Mutating an antibody Fv against FliT

Target, the flagellar protein FliT from Herbaspirillum: MNGDDVIAIYESISKLTDEMLAAARAADWELLATLESQCGKHIANLKNCEDNVSLTDAHRNRKVDIIKKILEDDRDIRNLTEPGLRKLSALIQSNQTEQKLLNTYGMGG

Starting Fv, numbered sequentially along each chain: VH: QVQLQESGAGLVKPSETLSLTCGVAGGSISSHSWSWIRQPPGKGLEWIGEISFTGSTSYNPSLKSRVTISVDTSKSQFSLKLSSVTAADTAVYYCARTDYRDGSIYGFGYWGQGTLVTVSS VL: DIQMTQSPSILSASVGDRVTITCRASQSLVFNVAWYQQKPGKAPTLVIYDAGKLQSGVPSRFSGTESGTEFTLTISSLQPDDFATYYCQQYFLLPYTFGQGTKLEIK

Predicted complex (target, then binder):
């Protein structure tokens, strides 16, 4: 797995969160649940593999942009749903991705 | 029961644009992902691209500069345009749908019958 | 891109045989693998999805397994209707990719 593969996984997650938001807006809860399950497979891949991959500055900047979009989608989905649908939030609540973002852009703490 | 049917010109001249339409009957176009796949005669399958129910497109990088996939929800159709064709683009073209249920995404569960497009002078 | 390498390219077998077709992914942690059957002049039809789940209407003699990067399709007792070309496909990471196919022929 290389840096391009890591970015492709993040792009897959972002595509899925866009679809999840559209499903939530349409009140299609079965589709939302299916998309969340698929998203979880991508998140599991990141947790297993991402730490072993060096990113270029271009990849890191792209990753930051994608994570910002994922977080925005997650917030909008939460505003439309009961808080019980939490699989996407495992990536966010673990802070591993957010922590890498904070560490990359000037926070030592 | 969902049915997919390809239509369009079966003969296209080199350097012109191949244009196909997939009609969708018996189901909603607005809740699935829709793909084009091609198969050169006697050869294997190649995924061309998809359009999601959000309108978002994804294309095979090998073709991406020449491919446009679009949807017309009012006509229950989605379409393929492939520009600047050569003899290498001669193939049977299929449209297909990805289904979702029970936490799973099926591969291509529904296919059109396929239509041969020949690129020739 | 994830490459799916299928083997064998051609498999000769008799009715009643147990046959196995193998598909190997170029990377680990590939999910969403499907198997398709294609008869001459027809569209492919879905046999197996998610590596091992049987599509509705497909006979139970078909099964799929995964181990690491290796995915298999097995037909436990080959019937005349099963002579066809079989393709594996990953539909997890874009671009979606197919194996090159295995032609299953009557011996």
């Amino acid at each position: 797995m290389n840096g391009d593969d890591v970015i492709a996984i993040y792009e897959s997650i972002s595509k899925l969160t866009d679809e999840m938001l559209a499903a939530a807006r349409a009140a299609d809860w079965e589709l939302l649940a299916t998309l969340e399950s698929q998203c979880g497979k991508h998140i599991a891949n990141l947790k297993n593999c991402e730490d072993n991959v060096s990113l270029t500055d271009a990849h890191r900047n792209r990753k930051v942009d994608i994570i910002k979009k994922i977080l925005e989608d997650d917030r909008d989905i939460r505003n439309l749903t009961e808080p019980g649908l939490r699989k996407l939030s495992a990536l966010i609540q673990s802070n591993q991705t957010e922590q890498k973002l904070l560490n990359t852009y000037g926070m030592g703490g | 029961q969902v049915q997919l049917q390809e239509s369009g010109a079966g003969l296209v001249k080199p350097s012109e644009t191949l244009s196909l339409t997939c009609g969708v009957a018996g189901g909603s176009i607005s809740s699935h992902s829709w793909s084009w796949i091609r198969q050169p005669p006697g050869k294997g399958l190649e995924w061309i691209g998809e359009i999601s129910f959000t309108g978002s497109t994804s294309y095979n990088p090998s073709l991406k500069s020449r491919v446009t996939i679009s949807v017309d929800t009012s006509k229950s159709q989605f379409s393929l345009k492939l520009s600047s064709v050569t003899a290498a683009d001669t193939a049977v073209y299929y449209c297909a749908r990805t289904d979702y249920r029970d936490g799973s995404i099926y591969g291509f569960g529904y296919w059109g019958q396929g239509t041969l497009v020949t690129v020739s002078s | 891109d994830i490459q799916m390498t299928q083997s064998p390219s051609i498999l000769s077998a008799s009715v009643g045989d147990r046959v196995t077709i193998t598909c190997r992914a170029s990377q680990s942690l590939v999910f969403n693998v499907a198997w398709y059957q294609q008869k001459p002049g027809k569209a492919p039809t879905l046999v197996i999805y998610d590596a091992g789940k049987l599509q509705s209407g497909v006979p139970s003699r078909f099964s799929g397994t995964e181990s690491g990067t290796e995915f298999t399709l097995t037909i436990s007792s080959l019937q005349p209707d099963d002579f066809a070309t079989y393709y594996c496909q990953q539909y997890f990471l874009l671009p979606y990719t197919f194996g090159q196919g295995t032609k299953l022929e009557i011996k």

All structures and binding changes here are computed predictions, unconfirmed by measurement.

1. Heavy H32 has no steady target contact, while light L93 rests against target I9. How does predicted affinity change with heavy H32Y/light L93G? It falls sharply. No reliable binding pose emerges. Glycine removes a hydrophobic contact and may loosen the loop, though either mutation could be responsible.

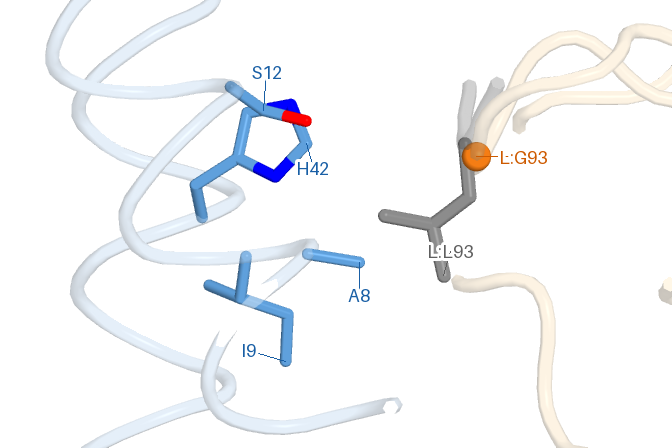
Light L93G with target A8, I9, S12 and H42 (old side chain gray, new orange, target residues blue). Dashes in these pictures mark polar contacts in a single prediction; the discussion ignores those that don't recur across predictions.

2. Heavy R101 grazes target T34, and light Q27 hydrogen-bonds to target D5. What does heavy R101Y/light Q27R do to predicted affinity? It greatly reduces it. Arginine might seem a natural partner for target D5, but the variant cannot be placed confidently, so no contacts explain the loss.

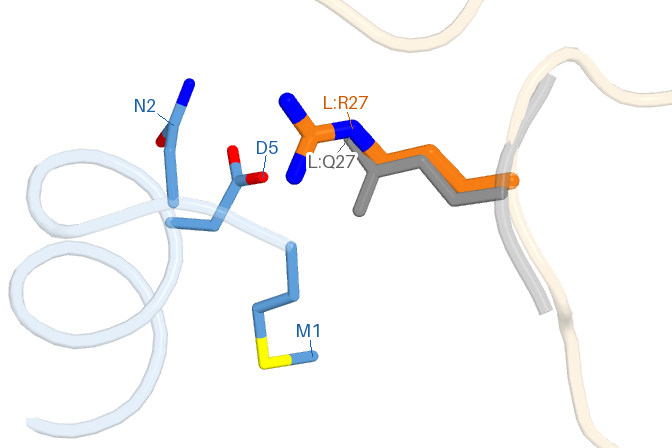
Light Q27R with target M1, N2 and D5.

3. Neither heavy H32 nor light A51 steadily touches the target. Would you keep or toss heavy H32Y/light A51E? Keep it: predicted binding improves, and this becomes the running best. Neither new residue makes a steady contact, leaving the gain unexplained. Since heavy H32Y is tolerated here, suspicion in the first variant shifts toward light L93G.

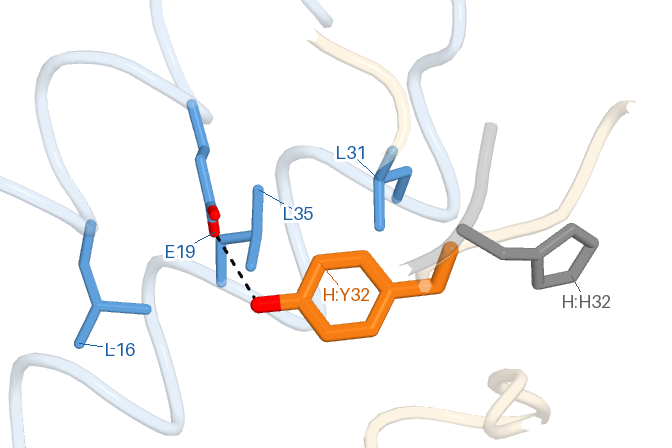
Heavy H32Y with target L16, E19, L31 and L35.

4. Heavy F53 lies against target E19, A22 and L31, while light L93 now only brushes target S12 and H42. Is heavy F53A/light L93G tolerated without loss of predicted affinity? No, much is lost. There is no dependable pose, plausibly because two large hydrophobic side chains disappear together.

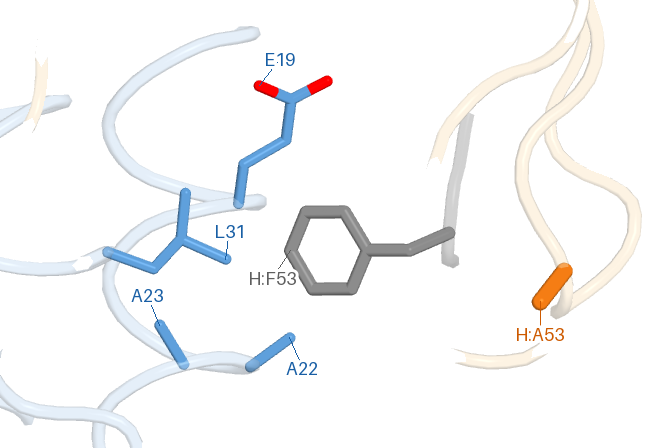
Heavy F53A with target E19, A22, A23 and L31.

5. Light V30 has no steady contact, and light L93 skims target S12 and H42. Which is predicted to bind more strongly, light V30I/light L93G or the running best? The running best, by far. The variant finds no convincing pose. With such a conservative partner mutation, the glycine is again the likelier culprit.

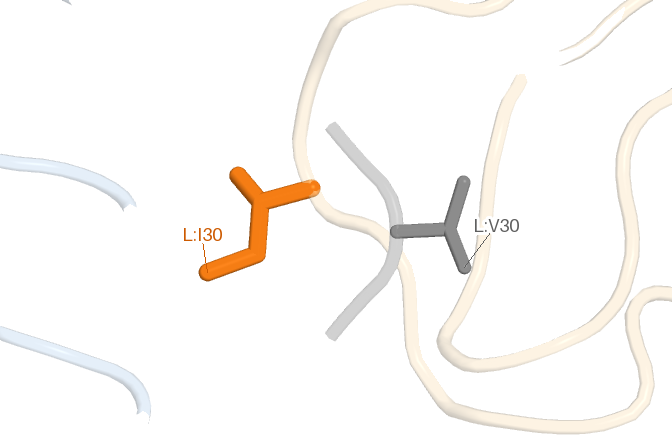
Light V30I, with no target residue close enough to draw.

6. Heavy T54 sits against target E19. Heavy D102 has a backbone hydrogen bond with target E30, although their negative charges lie close. What happens to predicted affinity with heavy T54F/heavy D102H? It drops steeply. The pose is uncertain, but phenylalanine may be too bulky beside target E19, outweighing any relief of repulsion.

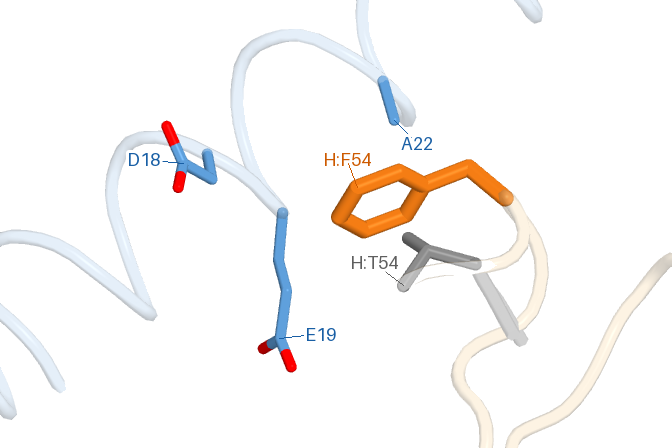
Heavy T54F with target D18, E19 and A22.

7. Heavy S52 and S58 only just reach target E19 and K15, respectively. What does heavy S52N/heavy S58E do to modelled affinity? It reduces it. The asparagine hydrogen-bonds to target E19 and the glutamate lies against target K15, so the contacts do not explain the decline. Perhaps they fail to repay the cost of stripping water from polar groups.

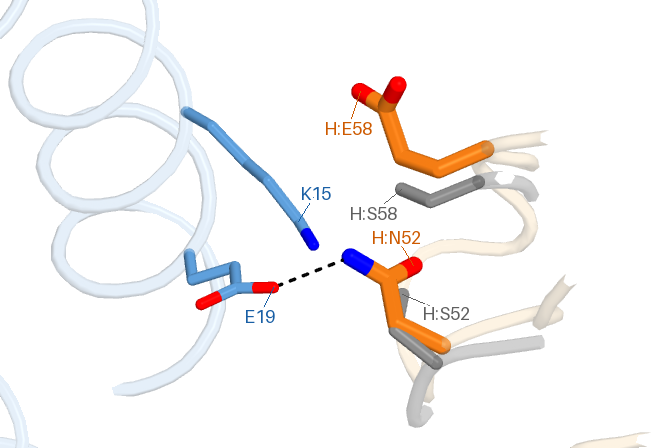
Heavy S52N/heavy S58E with target K15 and E19.

8. Heavy Y32 lacks a steady contact, while heavy F53 covers target E19, A22 and L31. Should you keep or toss heavy Y32N/heavy F53K? Toss it, as predicted binding worsens. The asparagine finds no steady partner, and the lysine merely grazes target L31. Contacts appear elsewhere, including a hydrogen bond from heavy S56 to target D18, but heavy T54 and Y100 lose packing. Lysine probably suits this partly hydrophobic patch less well than a ring does.

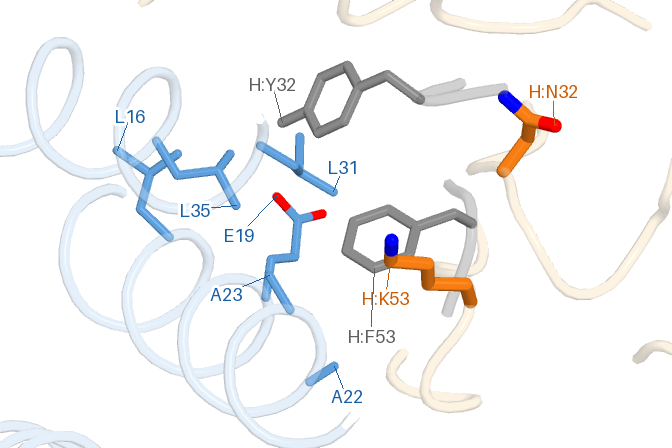
Heavy Y32N/heavy F53K with target L16, E19, A22, A23, L31 and L35.

9. Light Y91 brushes target Q38, and light F92 nestles against target K41, H42 and N45. Does predicted affinity survive light Y91D/light F92H? No, it suffers badly. Histidine retains target K41 and H42, adding a backbone hydrogen bond to the latter, but loses N45. Aspartate makes no steady contact. Heavy F53 and Y100 also lose packing, suggesting that the disturbance spreads across the interface.

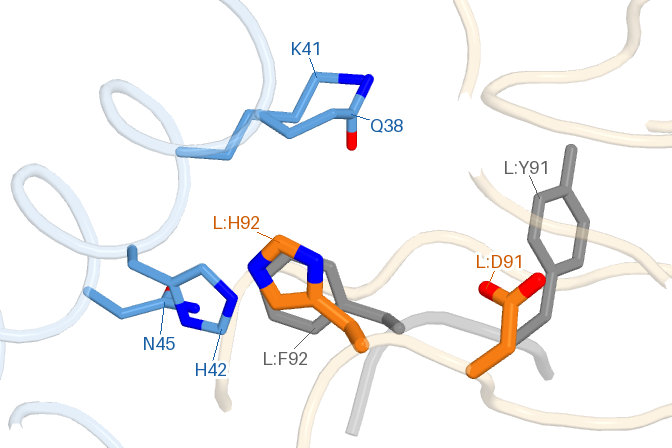
Light Y91D/light F92H with target Q38, K41, H42 and N45.

10. Heavy S58 skims target K15, and light N32 hydrogen-bonds to target Q38. How does heavy S58N/light N32D rank against the running best? The running best is predicted to bind far more strongly. The pose shifts: the aspartate forms salt bridges with target R78 and K87, and the asparagine grazes target R75 and D76. The added charge may upset the original polar contacts, and salt bridges elsewhere apparently do not compensate.

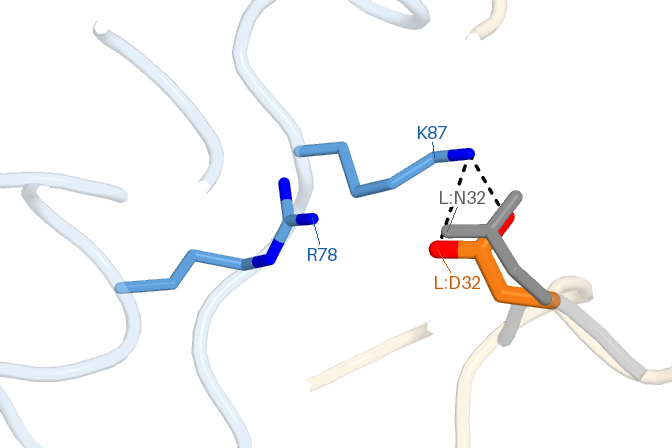
Light N32D with target R78 and K87.

11. Heavy E50 forms a salt bridge with target K15, and heavy Y100 leans on target L31 and T34. How does predicted affinity respond to heavy E50L/heavy Y100H? It plunges. No trustworthy pose remains. Leucine cannot pair with a charge and histidine offers less hydrophobic surface, so both may contribute.

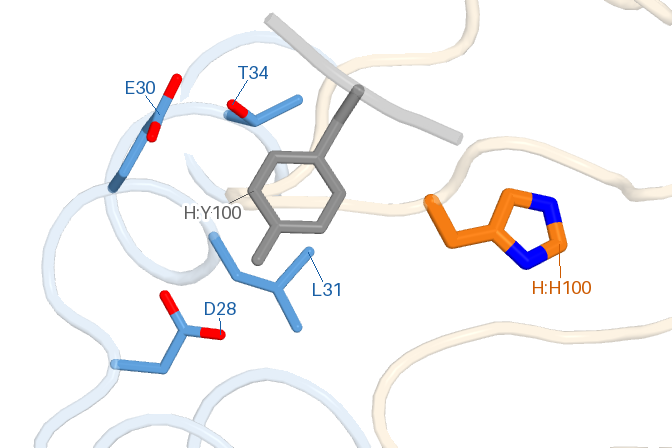
Heavy Y100H with target D28, E30, L31 and T34.

12. Heavy W34 and light V33, each in its chain's first binding loop, have no steady target contact. What does heavy W34S/light V33L do to predicted affinity? It raises it, giving a new running best. Neither replacement steadily touches the target, but light F92 gains a backbone hydrogen bond to target H42, and light L94 settles against target K15. Heavy D102's charge no longer sits near target E30, while light L29 loses its packing against target N45. The mutations may act indirectly, by repositioning the loops.

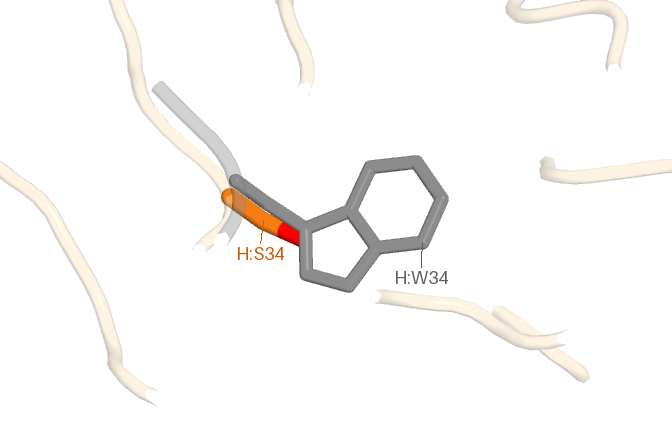
Heavy W34S, with no target residue close enough to draw.

13. Heavy Y100 now rests on target E30 and L31, and light D50 forms a salt bridge with target K41. Is heavy Y100M/light D50Y one to keep or toss? Toss it: predicted binding is much worse. No reliable pose is found, possibly because an aromatic contact and a charge pair vanish together.

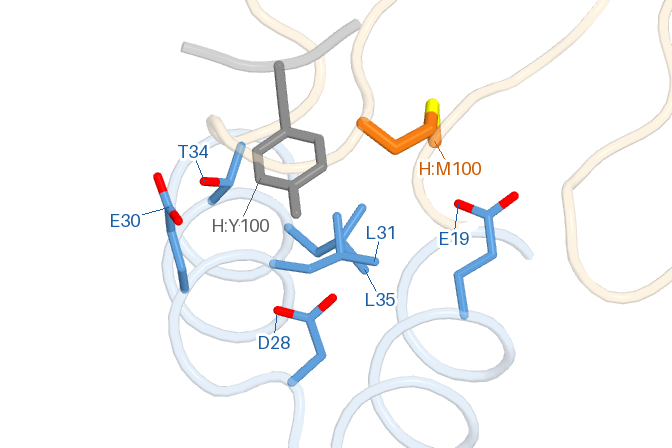
Heavy Y100M with target E19, D28, E30, L31, T34 and L35.

14. Light N32 hydrogen-bonds to target Q38, and light L93 again lies against target I9. Is light N32D/light L93A tolerated? No, predicted affinity falls a long way. Aspartate trades that hydrogen bond for a salt bridge with target K41, alanine has no steady contact, and light L94 loses its packing against target K15. The new charge pair seems a poor exchange for these losses.

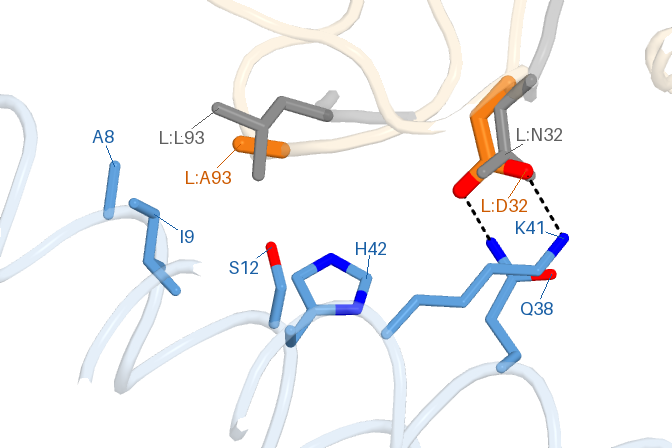
Light N32D/light L93A with target A8, I9, S12, Q38, K41 and H42.

15. Heavy E50 pairs with target K15. Light F92 contacts target K41, H42 and N45, with a backbone hydrogen bond to H42. Which is predicted to bind more strongly, heavy E50D/light F92M or the running best? Neither; they look about equivalent, and the running best stays. The shorter aspartate scarcely reaches target K15, and methionine keeps only the packing against target K41 and H42. That packing may suffice, and the salt bridge may be dispensable.

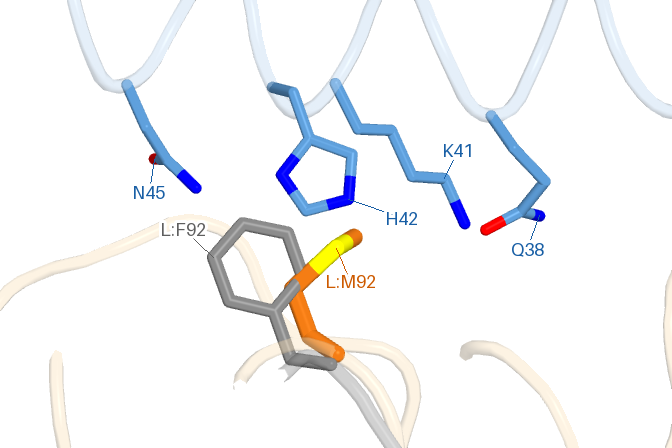
Light F92M with target Q38, K41, H42 and N45.

The best design overall is variant 12, carrying heavy H32Y/heavy W34S/light V33L/light A51E. It is predicted to bind far better than the start, with moderate confidence in its modelled interface.

Final sequence: VH: QVQLQESGAGLVKPSETLSLTCGVAGGSISSYSSSWIRQPPGKGLEWIGEISFTGSTSYNPSLKSRVTISVDTSKSQFSLKLSSVTAADTAVYYCARTDYRDGSIYGFGYWGQGTLVTVSS VL: DIQMTQSPSILSASVGDRVTITCRASQSLVFNLAWYQQKPGKAPTLVIYDEGKLQSGVPSRFSGTESGTEFTLTISSLQPDDFATYYCQQYFLLPYTFGQGTKLEIK

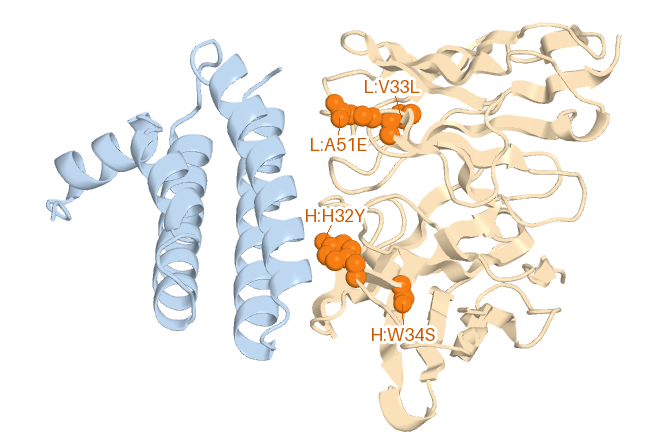
The final complex, with the target pale blue, the binder pale orange and side chains that differ from the start as orange spheres.

Against FliT, the predictions favor aromatic side chains around target E19 and L31. Heavy F53 covers target E19, A22 and L31, heavy Y100 rests on target E30 and L31, and the small heavy T54 fits beside target E19. In the final model, heavy Y32 also hydrogen-bonds to target E19 and touches target L35.

They also favor sizeable hydrophobic residues elsewhere: light L93 at target I9, light L94 at target K15, heavy I105 at target Q38, and light F92, or perhaps methionine, at target K41 and H42. The favored polar partners are neutral light N32 for target Q38 and acidic light D50 for target K41, while heavy E50's salt bridge to target K15 looks more negotiable.

The predictions argue against shrinking light L93, making light N32 acidic, or replacing heavy F53 or Y100, although every mutation comes paired and individual blame remains an inference. Both predicted gains come from leaving the contacting residues in place and changing their neighbors.